Client: An aspartate in a loop of my target, the phenylacetic acid degradation protein PaaY from Klebsiella pneumoniae, meets all three helices of my 64-residue minibinder.

Target: MPIYQIDGLTPVVPEESYVHPTAVLIGDVILGKGVYVGPNASLRGDFGRIVVKDGANIQDNCVMHGFPGQDTVVEEEGHIGHGAILHGCVIGRNALVGMSAVIIDGAVIGENSIVGASAFVKANAEMPANHLIIGSPAKADSHPERTGAGVEKTRYP

Starting binder: MSFYERIAKEAKEAGSSKGPHSERSDAYQALRVKYYERYKSSDDPEDKQGFMDYLADISKPEPV

In silico complex, binder last:
């Protein structure tokens, strides 16, 4: 099992969570219950702390790392797609990070949001909840509201 | 005591201390913030090298 300690800190892997035998967990890594860590994922808590909360999943070939003072966090039920890179960011509850997305230091993805495949979310970006976040650099995809003025105008008797 | 020796000693004491994992992890991270900030702000080559030497050590962790 490629689980490593640093300075006496061993990754926390609850019995109810699964870590694939090819995944690498190092040092200050804290998994919640019901977490899945897929093949060849690298959760490296040798510098910044890595936190993956209950029910989240980390798909194959993902990389998680960060700086001291900026935990890399996947909140409850977060889904991190194949080959995504998370470095010093917070992924909100039930958010989905598309395959090969790159999300870096200080970025926050709001709950339930979807980061598109191959998106690049730049440092300190504050992405809203319940949005599609796409592009490089990524932006929240704001759906133009149906114009209230148009609806109001059409209601004019 | 060199900066390297201080980092290695204090980090080991924090990570290997008795108590709940959450408390050990918090103490450990606080030390990492302190050392990283000193590394970034210092003009002393010994500080720079000491931190880099410590990083080199932890880049080769032993399996559990």
């Amino acid at each position: 099992m490629p689980i490593y300690q640093i300075d006496g800190l061993t990754p926390v892997v609850p019995e109810e969570s699964y870590v694939h035998p090819t995944a690498v967990l190092i040092g200050d890594v804290i998994l919640g219950k019901g977490v899945y860590v897929g093949p060849n994922a690298s959760l490296r808590g040798d510098f910044g702390r890595i936190v993956v909360k209950d029910g989240a999943n980390i798909q194959d070939n993902c990389v998680m790392h960060g700086f001291p003072g900026q935990d890399t966090v996947v909140e409850e039920e977060g889904h991190i797609g194949h080959g995504a890179i998370l470095h010093g960011c917070v992924i909100g509850r039930n958010a989905l990070v598309g395959m090969s997305a790159v999300i870096i230091d200080g970025a926050v993805i709001g709950e339930n949001s979807i980061v598109g495949a191959s998106a690049f979310v730049k440092a300190n970006a504050e992405m809203p909840a319940n949005h599609l976040i796409i592009g490089s650099p990524a932006k929240a995809d704001s759906h133009p509201e149906r114009t209230g003025a148009g609806v109001e105008k059409t209601r004019y008797p | 005591m060199s900066f390297y020796e201080r980092i290695a000693k204090e980090a080991k004491e924090a990570g290997s201390s008795k108590g709940p994992h959450s408390e050990r992890s918090d103490a450990y991270q606080a030390l990492r913030v302190k050392y990283y900030e000193r590394y970034k702000s210092s003009d002393d080559p010994e500080d720079k090298q000491g931190f880099m030497d410590y990083l080199a050590d932890i880049s080769k962790p032993e399996p559990v």

Consultant: That is the target's Asp7. All structures and binding outcomes here are computational estimates, and none has been measured.

Client: What about Gly15Tyr, Ser25Ile and Val64Thr in the binder?

Consultant: Gly15 grazes target residues 7 to 9, Ser25 hydrogen-bonds to target Asp28 and Arg49, and Val64 rests against the target's N-terminal stretch. This step ranks far lower, with no reliable placement. Isoleucine cannot make serine's side-chain bonds, though any of the three could be responsible.

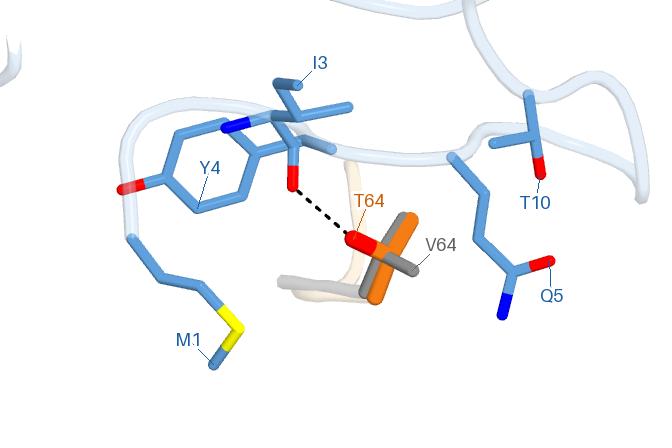
Val64Thr near target Ile3, Tyr4, Gln5 and Thr10, with the old side chain gray, the new orange and target residues blue. Throughout, dashed lines are the polar contacts of just the one model drawn; the text counts only contacts that most of the models share.

Client: And Ser16Asn?

Consultant: Ser16, in helix 1, makes two hydrogen bonds to the backbone of target Asp7. Predicted binding is about the same. Asparagine, also small and polar, keeps one, which apparently suffices. The starting design remains the baseline.

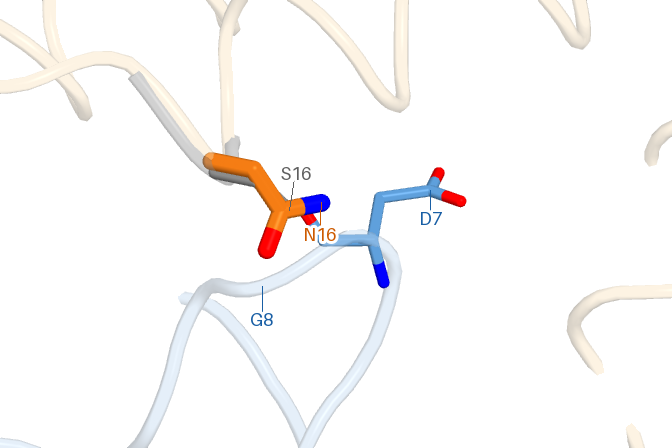
Ser16Asn beside target Asp7 and Gly8.

Client: How does Ala11Tyr fare?

Consultant: Ala11, also in helix 1, only brushes target Asp7. The substitution is computed to be unfavorable. Tyrosine adds no real contact, while binder Arg24 leaves target Leu9 and binder Gln29 trades target Asp28 for Asp71. The ring may shift how the binder sits.

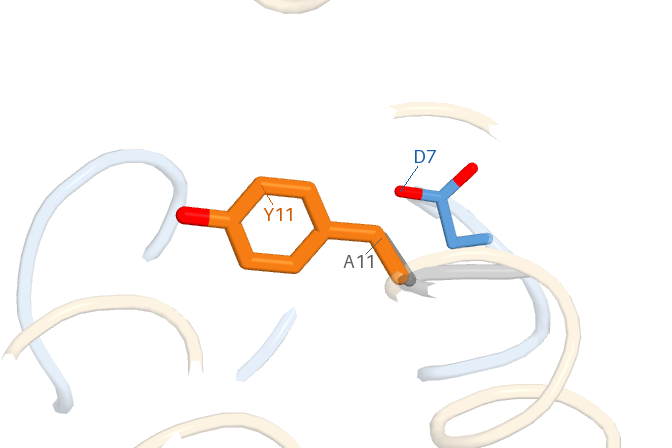
Ala11Tyr near target Asp7.

Client: Phe51Arg?

Consultant: Phe51, in helix 3, lies against target Phe47. The calculation disfavors the change. Arginine finds no lasting partner, and binder Tyr54 loses its bond to target Asp7. A charged group is probably a poor replacement in this aromatic pairing.

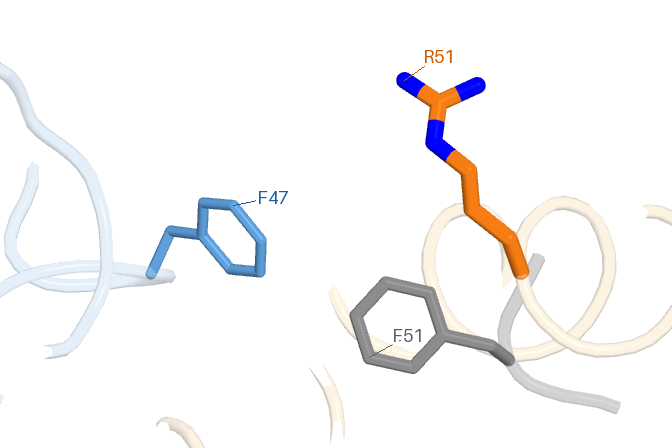
Phe51Arg near target Phe47.

Client: What of Tyr36Met, Tyr54Lys and Pro63Glu?

Consultant: Tyr36 nestles against target Phe47, Phe67 and Pro68, Tyr54 bonds to target Asp7, and Pro63 touches target Tyr4. Predicted binding is much weaker, and the pose is uncertain. Losing two aromatic rings may be costly, but their effects cannot be separated.

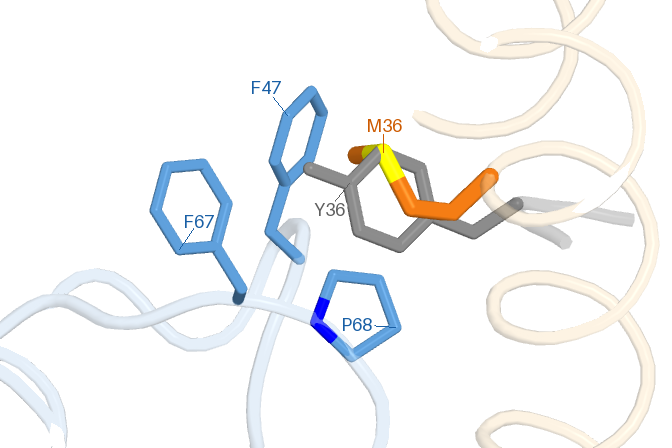
Tyr36Met among target Phe47, Phe67 and Pro68.

Client: Suppose we take Ile58Leu, Glu62Asp and Pro63Glu.

Consultant: Ile58, in helix 3, contacts target Ile6. In the tail, Glu62 skims target Tyr4 and Gln5, and Pro63 leans on that tyrosine. The step ranks lower. Yet Leu58 and Glu63 keep their partners, and Asp62 gains hydrogen bonds to target Gln5, so the contacts do not explain the drop.

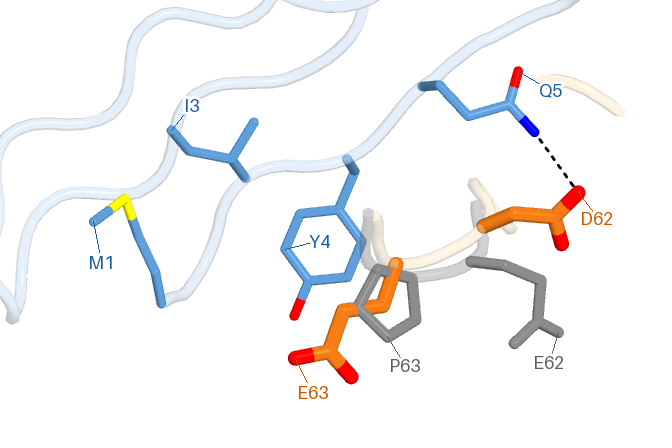
Glu62Asp and Pro63Glu along target Ile3, Tyr4 and Gln5.

Client: And Gly15Phe alone?

Consultant: Gly15 sits just off target Asp7, Gly8 and Leu9. This is strongly disfavored by the calculation, and no dependable pose emerges. There is probably no room for a ring, which would also fit the result with tyrosine here.

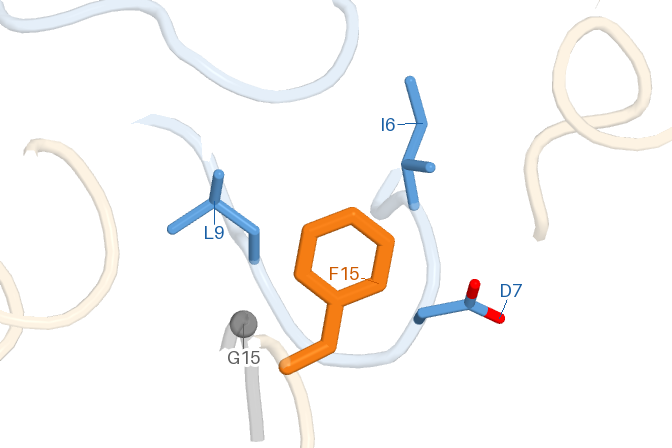
Gly15Phe near target Ile6, Asp7 and Leu9.

Client: What happens with Ala11Tyr, Gln29Leu and Ile58Val?

Consultant: Ala11 is at the fringe of target Asp7. Gln29, in helix 2, bonds to target Asp28 and lies against Arg49, while Ile58 meets target Ile6. The combination ranks far lower. All three new side chains merely graze the target. Lost bonding and packing plausibly add to the cost of Tyr11.

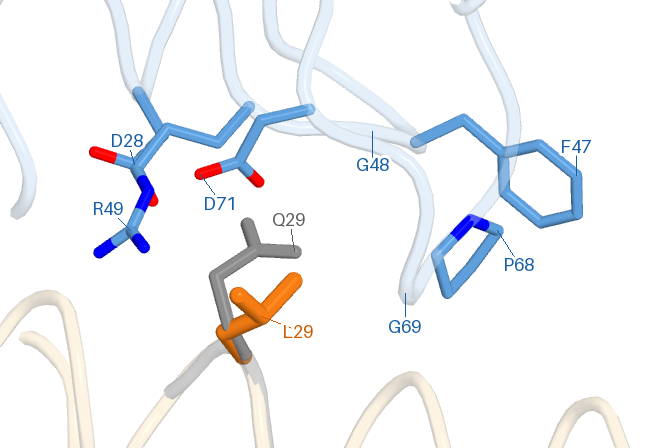
Gln29Leu near target Asp28, Arg49, Pro68 and Asp71.

Client: How about Ile58Gly?

Consultant: Ile58 supplies nonpolar contact with target Ile6. Predicted binding is weaker. Glycine loses that contact and may loosen the helix, and a new bond from binder Glu62 to target Gln5 apparently cannot compensate.

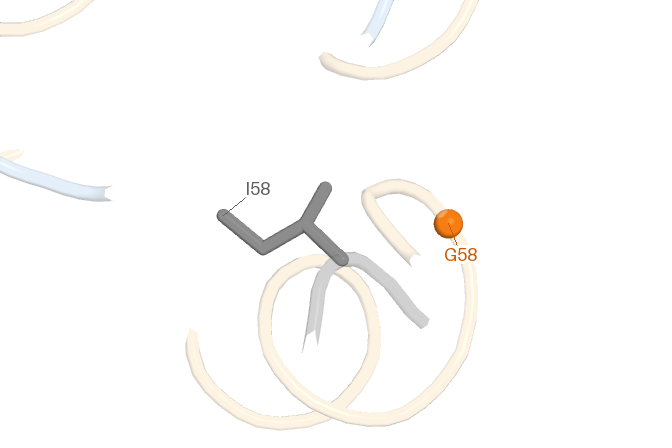
Ile58Gly, with the old binder laid onto the new pose and no target residue close enough to draw.

Client: Asp26Glu, Arg32Lys and Phe51Ile?

Consultant: Asp26 forms a salt bridge with target Arg49. Arg32 forms one with target Asp7, bonds to the backbone of Asp46 and Phe47, and touches Pro68. Phe51 also meets target Phe47. The set is computed to be highly unfavorable, with no trustworthy pose. Every charge is preserved, which suggests that reach and shape matter somewhere among them.

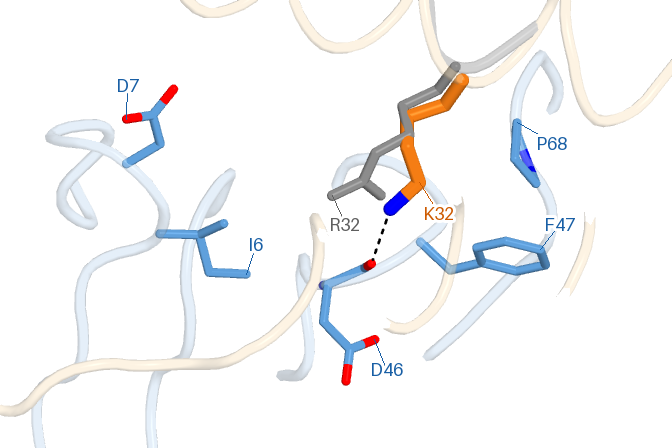
Arg32Lys near target Asp7, Asp46, Phe47 and Pro68.

Client: What about Lys12Arg, Ile58Thr and Glu62Tyr?

Consultant: Lys12 rests on target Asp7, Ile58 rests on target Ile6, and Glu62 has little contact. This step ranks lower. Arg12 hardly reaches the aspartate, Thr58 keeps its partner, and Tyr62 gains packing and a backbone bond with target Gln5. The looser contact at 12 or the added polarity at 58 could be the cost.

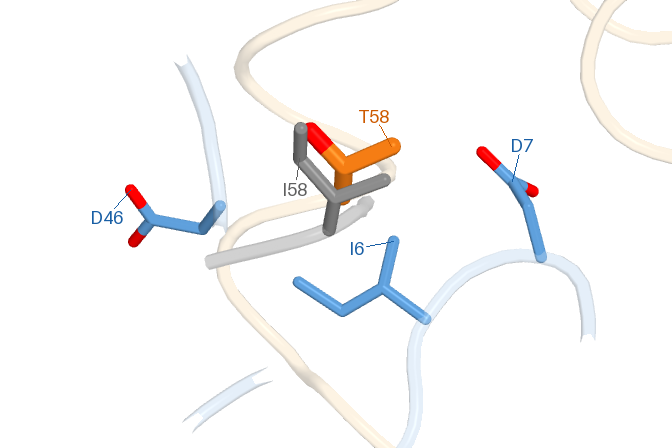
Ile58Thr near target Ile6, Asp7 and Asp46.

Client: And Ser16Asn, Arg32Gln and Leu55Met?

Consultant: Ser16 bonds to the backbone of target Asp7, Arg32 links that aspartate to the target's Asp46 loop, and Leu55 touches target Phe47. Predicted binding is stronger, and all three enter the baseline. Asn16 and Met55 keep their partners. Gln32 gives up the salt bridge but bonds to the backbone of target Asp46 and Gly48, and lies against Phe47 and Pro68. A neutral amide may fit this loop well. Ser16Asn alone changes little, which points toward the other two without distinguishing them.

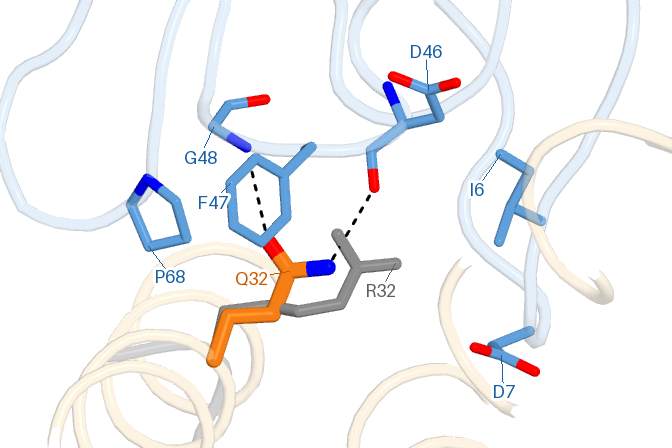
Arg32Gln near target Asp7, Asp46, Phe47, Gly48 and Pro68.

Client: From there, Asp26Val, Gln32Asn and Val33Ala?

Consultant: Asp26 pairs with target Arg49, Gln32 holds the backbone of target Asp46 and Gly48, and Val33 touches target Pro68. The calculation disfavors this step. Asn32 and Ala33 still reach the proline, but the salt bridge and backbone bonds disappear. Valine has no charge, and asparagine is probably too short.

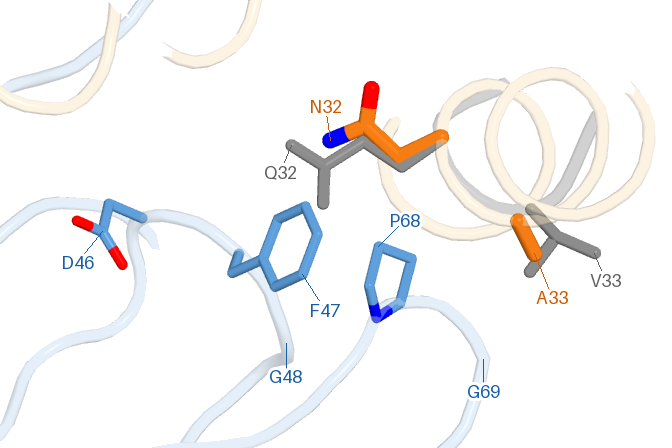
Gln32Asn and Val33Ala near target Asp46, Gly48 and Pro68.

Client: What of Gln32Leu, Phe51Asn and Ile58Phe?

Consultant: Gln32 and Phe51 both contact target Phe47, and Ile58 now touches target Ile6 and Asp46. The variant ranks far lower and cannot be placed with confidence. Leucine lacks glutamine's bonding groups, asparagine removes a ring, and phenylalanine may crowd its neighbors. Any could contribute.

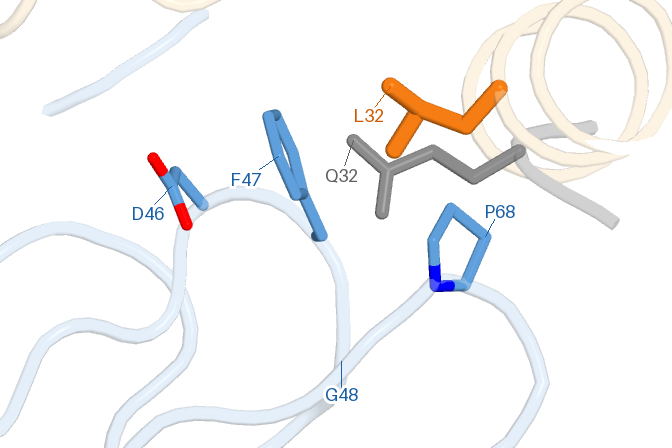
Gln32Leu near target Asp46, Phe47, Gly48 and Pro68.

Client: Lys12Tyr, Ser25Lys and Glu62Asn?

Consultant: In this baseline, Lys12 forms a salt bridge with target Asp7, Ser25 bonds to target Asp28 and Arg49, and Glu62 shares a backbone bond with target Gln5. Predicted binding is much weaker, with no convincing pose. Tyrosine cannot supply the salt bridge, and lysine may be too long and too positive beside that arginine.

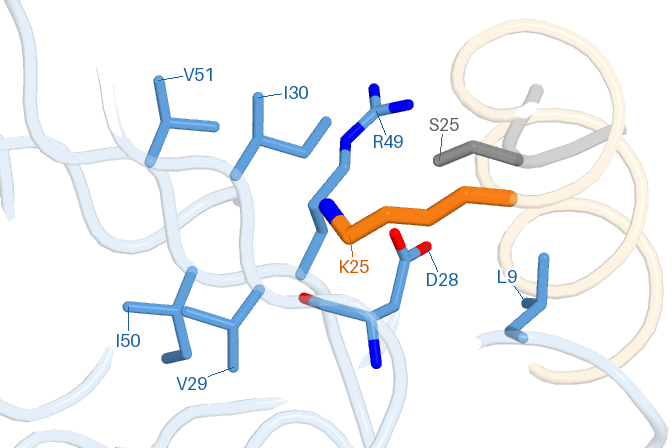
Ser25Lys near target Asp28, Ile30 and Arg49, with the variant laid onto the earlier design's pose.

Client: And Ala11Met?

Consultant: Ala11 has only glancing contact with target Asp7. The substitution is computed to be favorable and joins the baseline. Methionine is just as peripheral, and binder Ile58 loses its contact with target Asp46, so the contacts leave the gain unexplained. A flexible chain may settle where tyrosine's rigid ring cannot.

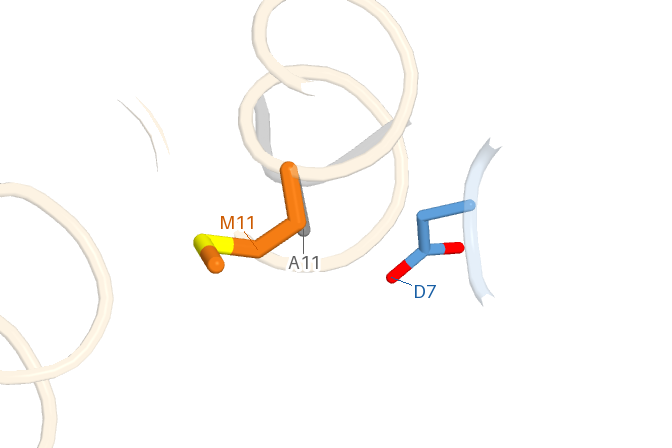
Ala11Met near target Asp7.

Client: Which design comes out best overall?

Consultant: The one carrying Ala11Met, Ser16Asn, Arg32Gln and Leu55Met. It ranks higher than the start, with a confidently predicted interface.

Final binder: MSFYERIAKEMKEAGNSKGPHSERSDAYQALQVKYYERYKSSDDPEDKQGFMDYMADISKPEPV

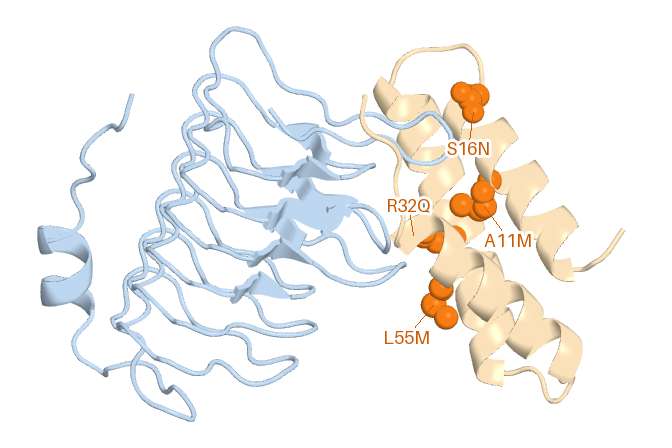
The whole final complex, with the target pale blue, the binder pale orange and the side chains that differ from the start as orange spheres.

Client: So what does this target want?

Consultant: The predictions favor nonpolar cover for the target's Phe47 and Pro68, from binder Val33, Tyr36, Phe51 and Met55, with Gln32 bonding to the adjacent backbone. They favor polar partners for target Asp28 and Arg49, namely binder Ser25, Asp26 and Gln29, and isoleucine at 58 against target Ile6. Much of this rests on grouped substitutions. Binder Asn16 and Tyr28 hold target Asp7, and the tail follows the target's N-terminal stretch, though neither Tyr28 nor Pro61 is tested.

Single substitutions give the clearest guidance on the binder: the predictions favor methionine at 11, and argue against tyrosine there, a ring at 15, arginine at 51 and glycine at 58.